Substitutions in a minibinder against an Actinomycetes DUF7716 protein

The target is a DUF7716 domain-containing protein from Actinomycetes.

Target sequence: MTWEGVLADVPQFRRELPHVFFQRCPTRGYEPCLAVDEDEFEPNEDVPAVARSRGFTHGLPADDVFQVMENLRQQDPHADRDVLLRAITHSFEWDAFIDLSEI

Starting minibinder: SLVEILKEKYKNFEDLREAASDIFRKAKILLYRKLVKIGKEKGNREEALRKYEAPKPEFREKIKEVRNANSKEEIYKIVEKYQ

Co-folded model of the target and the binder:
Amino acid sequence: MTWEGVLADVPQFRRELPHVFFQRCPTRGYEPCLAVDEDEFEPNEDVPAVARSRGFTHGLPADDVFQVMENLRQQDPHADRDVLLRAITHSFEWDAFIDLSEI
Amino acid sequence: SLVEILKEKYKNFEDLREAASDIFRKAKILLYRKLVKIGKEKGNREEALRKYEAPKPEFREKIKEVRNANSKEEIYKIVEKYQ
């Protein structure tokens, strides 16, 4: 999967409450990631085997990705994908929404 | 003992800071998974997500403390207090 594909689908599949796993924070929409459903985890697993075997050890709940998208749209309804990927990176690194007025 | 593991595995400050941040990120994943499972089992997904938001500021504070730390000793104290 790619980030551009995941971002297009987040509004629909976040109801299944998957996690998005990746190797490094994305700067481009074509970079790889993996959406993993709860049914694919073993109990007490923080990184499921399907993601770990591919080196995708960084994770975000899809609900966090959706909330970042909603927050960014409120700040700048014209923000493009590159700005969104920056906001997602900020959310992963700091567990906080990016503030465009302070950049 | 978690601090001792970090001391042995991560000699570089930046590597240590990232590893310690990751402890809190993964703790957040495990909590989120627990709450989602409860919500699906009881058919109240929105209430489960609301409870996830309640502990989220605590993880944010810990990640912020680690990322703003200026020494290995500060990071060890943050991790030790979490245990």
């Amino acid at each position: 999967m790619t980030w551009e594909g995941v971002l297009a689908d987040v509004p629909q599949f976040r109801r299944e409450l998957p996690h998005v796993f990746f190797q490094r924070c994305p700067t481009r929409g074509y970079e790889p990631c993996l959406a993993v459903d709860e049914d694919e985890f073993e109990p007490n697993e923080d990184v499921p085997a399907v993601a770990r075997s591919r080196g995708f050890t960084h994770g975000l709940p899809a609900d966090d990705v959706f909330q970042v998208m909603e927050n960014l749209r409120q700040q700048d309804p014209h923000a493009d994908r590159d700005v969104l990927l920056r906001a997602i990176t900020h959310s992963f690194e700091w567990d906080a929404f990016i503030d465009l007025s302070e950049i | 003992s978690l601090v001792e593991i970090l001391k042995e595995k991560y000699k570089n400050f930046e590597d240590l800071r990232e590893a310690a941040s990751d402890i809190f990120r993964k703790a957040k994943i495990l909590l989120y998974r627990k709450l989602v499972k409860i919500g699906k089992e009881k058919g109240n997904r929105e209430e489960a997500l609301r409870k996830y938001e309640a502990p989220k500021p605590e993880f944010r504070e810990k990640i912020k403390e680690v990322r703003n730390a200026n020494s290995k000793e500060e990071i060890y104290k943050i991790v030790e207090k979490y245990q």

All structures and binding outcomes here come from prediction, and none has been measured.

If you make K28E in this binder, predicted binding drops sharply. K28, on the binder's second helix, forms salt bridges with target D64 and D95. A glutamate would put a negative charge between those carboxylates, and repulsion probably explains why the mutant cannot be placed reliably on the target. The starting design remains the incumbent.

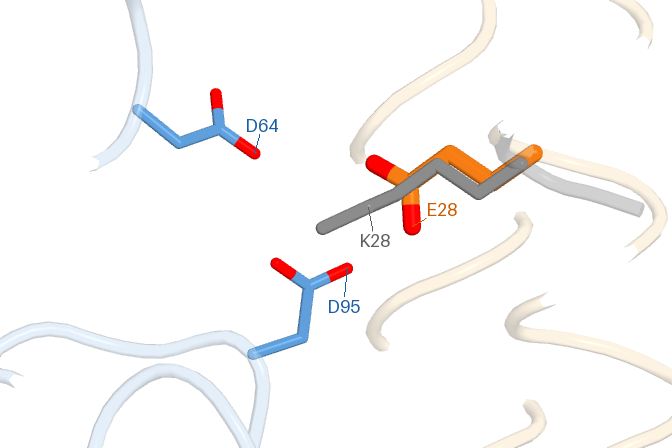
K28E beside target D64 and D95, with the old side chain gray, the new one orange and target residues blue. Dashes in these pictures mark polar contacts in a single prediction; the text follows the consensus of the predictions, so the two can differ.

Relative to the incumbent, I29M makes the predicted interaction stronger. Isoleucine lies against target H19, F21, D46 and G59. Methionine gives up D46, keeps the others and reaches L60 and P61, so a longer, unbranched side chain seems to fit this largely nonpolar patch better. The mutant becomes the incumbent.

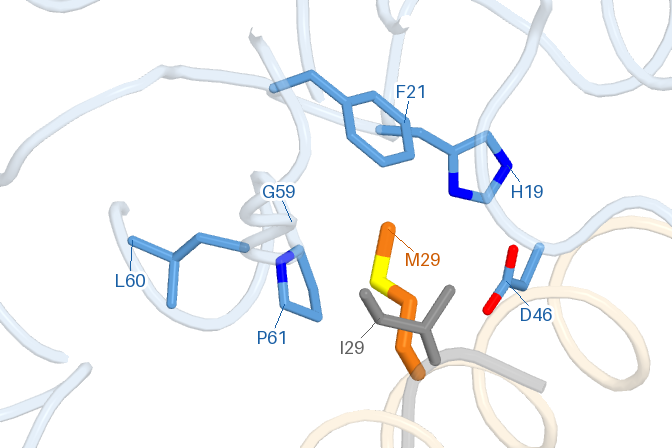
I29M with target H19, F21, D46, G59, L60 and P61.

The R67Q mutant underperforms the incumbent in predicted binding. From the binder's third helix, R67 rests against target E93 and W94 and hydrogen-bonds to the E93 backbone. The shorter, neutral glutamine retains only W94, which suggests that reaching E93 matters. Arginine stays.

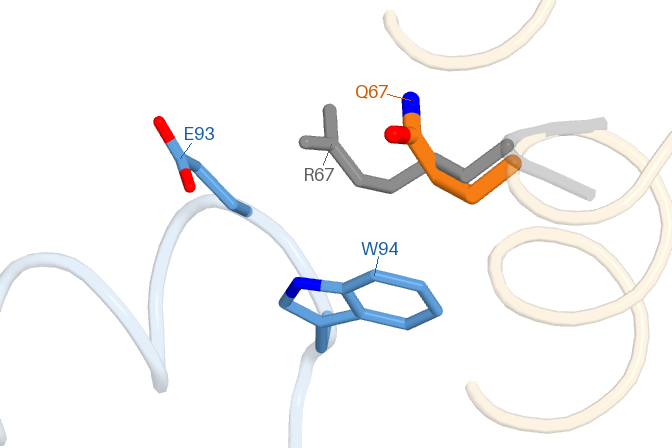
R67Q with target E93 and W94.

Make K26R and R33Y together, and predicted binding goes up. R26 preserves the lysine's salt bridge to target D46 and adds close contact with it. Y33 forfeits the arginine's salt bridge to target E38 and its hydrogen bond to the E45 backbone, but lays a ring against H19, E38 and F41, while binder K40 takes over the pairing with E38. Aromatic neighbours plausibly suit tyrosine, though the credit cannot be divided. Both substitutions carry forward.

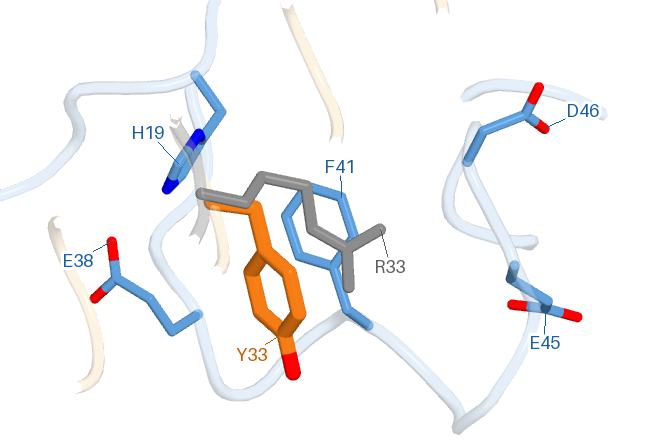
R33Y with target H19, E38, F41, E45 and D46.

Compared with the incumbent, R67M makes the modelled interaction much weaker. Methionine still meets target W94 but loses all contact with E93. A long nonpolar chain is apparently no replacement for the guanidinium group, and the mutant is dropped.

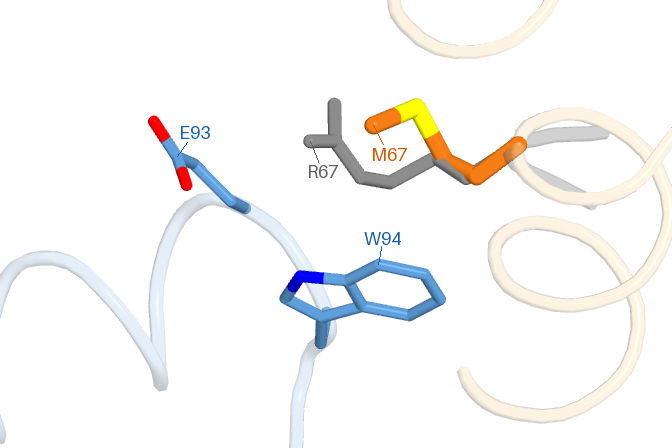
R67M with target E93 and W94.

The K40M, E53R double mutant falls far below the incumbent in predicted binding. M40 loses the lysine's salt bridge to target E38 and only grazes the surface. R53 trades a hydrogen bond to target Q67 for a salt bridge to D63, and binder M29 slips off target L60 and P61. This mutant alone cannot tell us which substitution does the damage, and neither is kept.

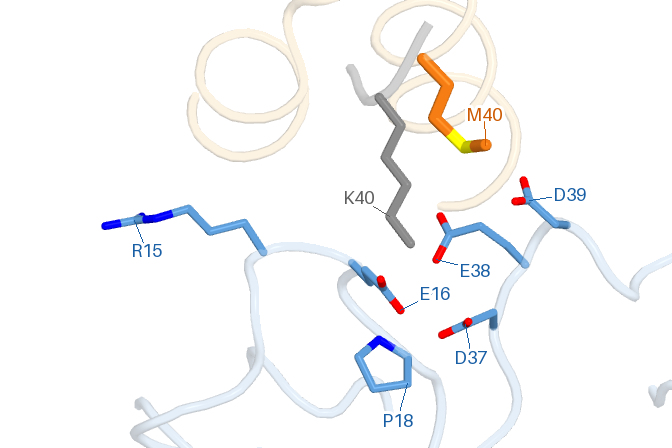
K40M with target R15, E16, P18, D37, E38 and D39.

If you make E53R by itself, predicted binding falls steeply, so K40M is not needed to explain the previous loss. Arginine again swaps the bond to target Q67 for a salt bridge to D63, while binder Y32 loses its hydrogen bond to D63. The new charge pair looks attractive, and the contacts do not really account for so large a drop. The incumbent stands.

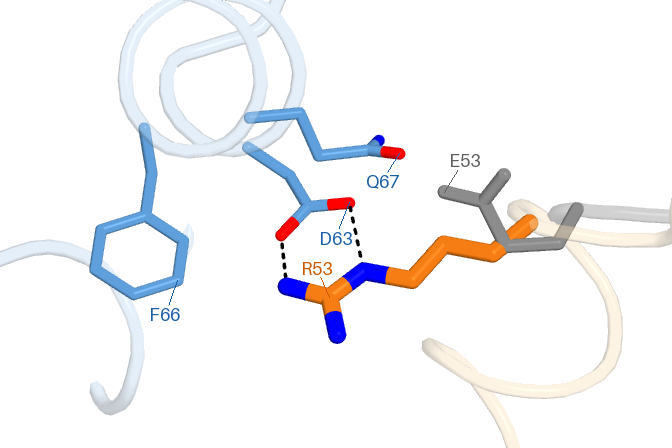
E53R with target D63, F66 and Q67.

Relative to the incumbent, Y33Q with I63F weakens the predicted interaction. Q33 keeps target H19 and F41 and bonds to the E45 backbone, but leaves E38. Binder F63 covers target W94, as isoleucine does, and extends to D95. Losing the tyrosine ring may be the cost, or the phenylalanine may be too bulky. Both are discarded.

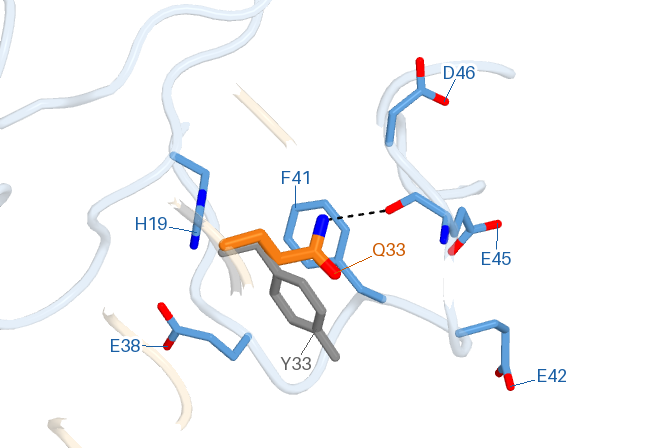
Y33Q with target H19, E38, F41, E42, E45 and D46.

The K40Y, R60Q mutant badly underperforms the incumbent in the prediction. K40 normally pairs with target E38, and binder R60 lies against target D95 and hydrogen-bonds to its backbone. Without them no dependable binding arrangement emerges. Removing positive charge opposite acidic residues is a likely cause, though neither substitution is isolated, and neither is retained.

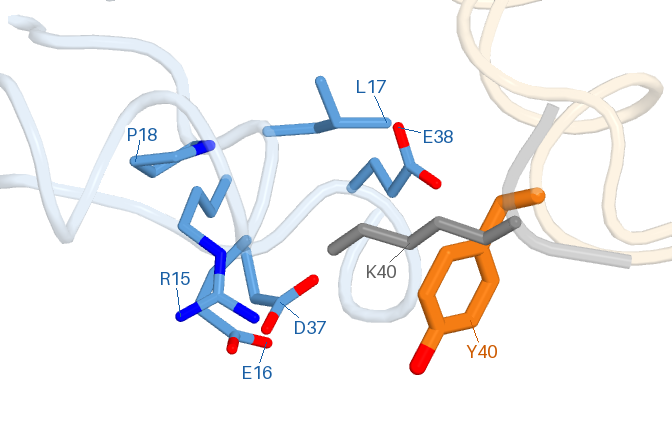
K40Y with target R15, E16, L17, P18, D37 and E38.

With R67V, predicted binding goes down. Valine touches target W94 but is too short and nonpolar to engage E93, repeating the pattern of glutamine and methionine. The incumbent keeps its arginine.

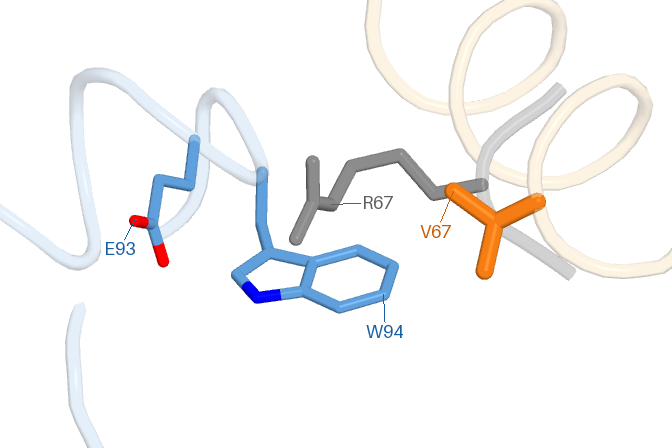
R67V with target E93 and W94.

Against the incumbent, R26L leaves the predicted interaction about as strong. Leucine gives up the salt bridge to target D46 but sits against D46 and V47, and it removes a like-charge approach to target R52. These effects may cancel, and the salt bridge appears dispensable. With no gain, R26 stays.

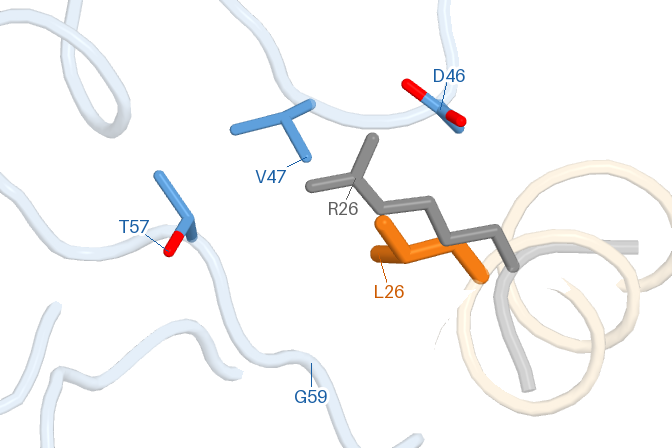
R26L with target D46, V47, T57 and G59.

The mutant combining L30F, V36I, E53R and P55A outperforms the incumbent by a wide margin in predicted binding. Where leucine only brushes target E45, F30 lies against E45 and D46. I36 touches target E38 as valine does, and position 55 makes no lasting target contact either way, although alanine generally suits a helix better than proline. R53 pairs with target D63 and now also rests against Q67, despite the nearby positive charge of target R14.

Since E53R alone is strongly unfavorable in the model, its companions either outweigh it or change how it sits, perhaps by adjusting the third helix. No single substitution can claim the gain, and all four enter the new incumbent.

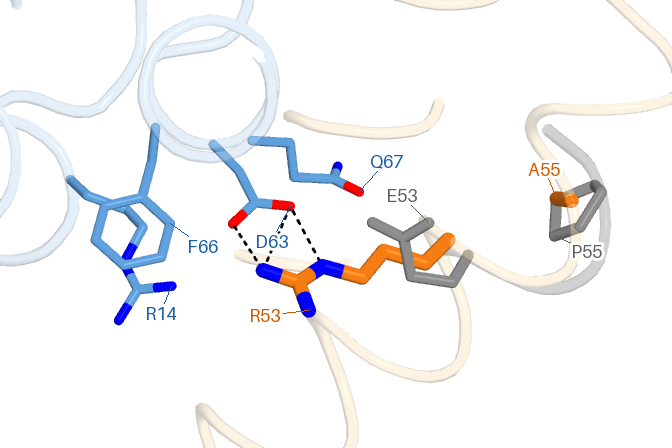
E53R and P55A with target R14, D63, F66 and Q67.

If you make Y33R and R67A, predicted binding goes down a long way. R33 recovers its original salt bridge to target E38 and bond to the E45 backbone, but binder F30 and I36 lose their contacts. A67 keeps only target W94, abandoning E93, with which the incumbent's arginine now forms a salt bridge. That fits the earlier results at 67, though both substitutions may contribute. The mutant is set aside.

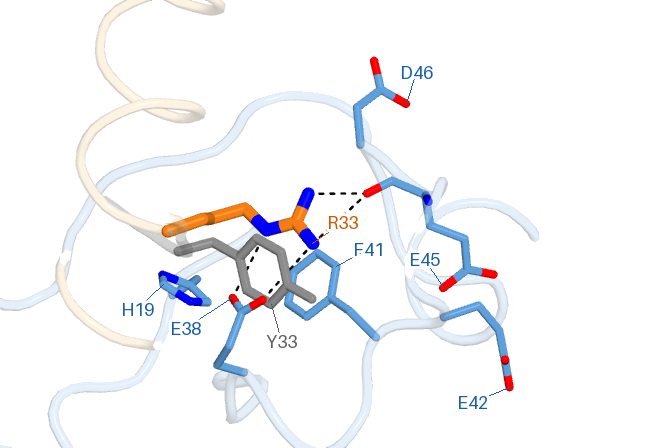
Y33R with target H19, E38, F41, E42, E45 and D46.

Relative to the incumbent, D22N with Y33K makes the modelled interaction weaker. Either side chain at 22 only skims target H58 and F92. K33 leaves target E38 and hydrogen-bonds to the backbone of E42, P43 and E45, while binder F30 again comes away from the target. Position 33 is the likelier culprit, with the new bonds perhaps a poor exchange for ring contact. Neither substitution is adopted.

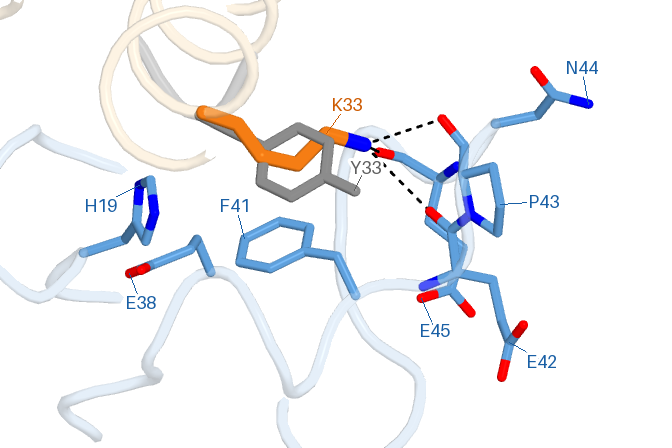
Y33K with target H19, E38, F41, E42, P43, N44 and E45.

The R45G, N68D mutant roughly matches the incumbent in predicted binding. Binder R45 bonds to the backbone of target R14 and lies against R15, but brings positive charge to an already positive spot. Glycine sheds both the contacts and the repulsion. D68 largely lets go of target W94, which asparagine touches. Both positions seem peripheral, unless their effects offset, and the incumbent is unchanged.

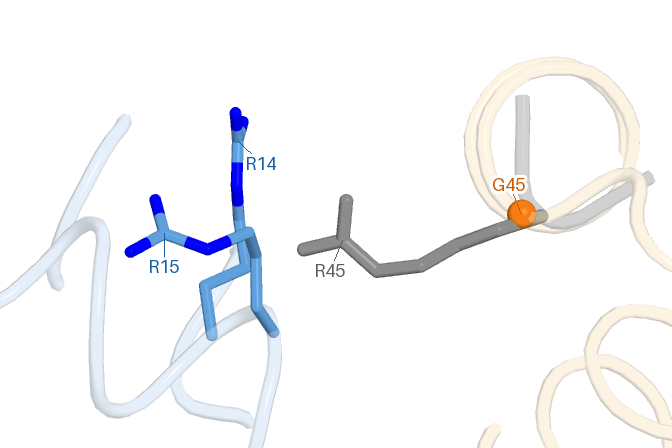
R45G with target R14 and R15.

Make K28L, Y32A, Y33H and R67K at once, and predicted binding drops heavily. L28 loses the salt bridges to target D64 and D95. Y32 spans target P18, H19, P61 and D63 and bonds to the backbone of P18 and D63, whereas alanine retains only P61. H33 loses target H19, and K67 reaches target E93 and W94 without the salt bridge. So much goes together that blame cannot be assigned, and none of it is kept.

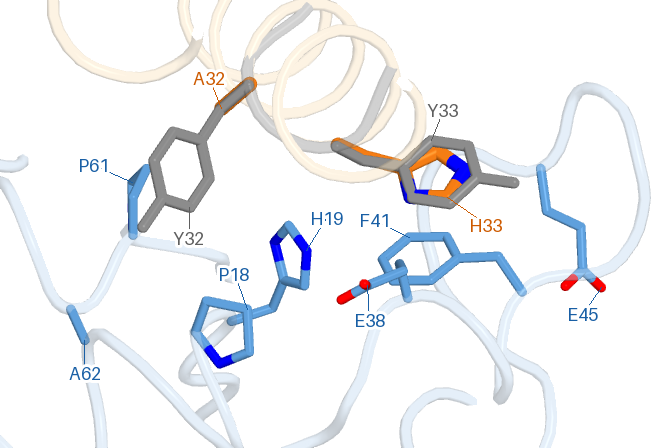
Y32A and Y33H with target P18, H19, E38, F41, E45, P61 and A62.

Compared with the incumbent, R67L makes the predicted interaction far weaker. Leucine keeps target W94 and loses E93, and contacts made by binder M29, F30 and Y32 thin out too. Once more, a nonpolar side chain seems unable to do the arginine's job, and it is rejected.

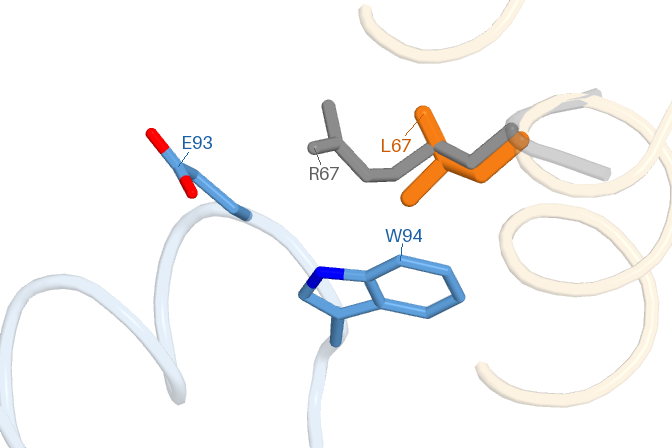
R67L with target E93 and W94.

The best design overall carries K26R, I29M, L30F, R33Y, V36I, E53R and P55A. It is predicted to bind far better than the start, with a confidently modelled interface.

Final sequence: SLVEILKEKYKNFEDLREAASDIFRRAKMFLYYKLIKIGKEKGNREEALRKYRAAKPEFREKIKEVRNANSKEEIYKIVEKYQ

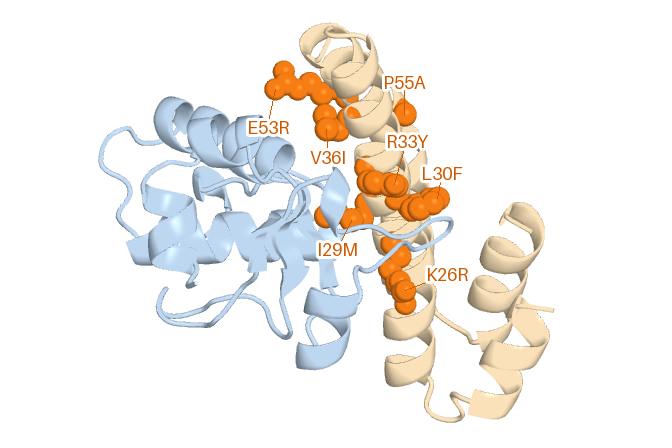
The final complex, with the target pale blue, the binder pale orange and side chains that differ from the start as orange spheres.

The predictions favor a binder that meets this target's acidic residues with well-placed positive charges. The clearest cases are K28, between target D64 and D95, and R67, which engages target E93 while resting against W94. Binder K56 and R60 also face D95, K40 pairs with target E38, and R25 bonds to the backbone of target F92 and E93, though none of these is tested alone.

Around target H19, F21, F41 and P61, the predictions favor large side chains that cover surface: methionine at binder position 29 and, on evidence from combined mutants, tyrosines at 32 and 33. F30, I36, R53 and A55 are supported only as a set, while positions 26, 45 and 68 look tolerant. The models argue against an acid at 28, a neutral residue at 67, and arginine at 53 without its companions. They also caution against trading the ring at 33 for a flexible polar chain, even one that makes extra hydrogen bonds.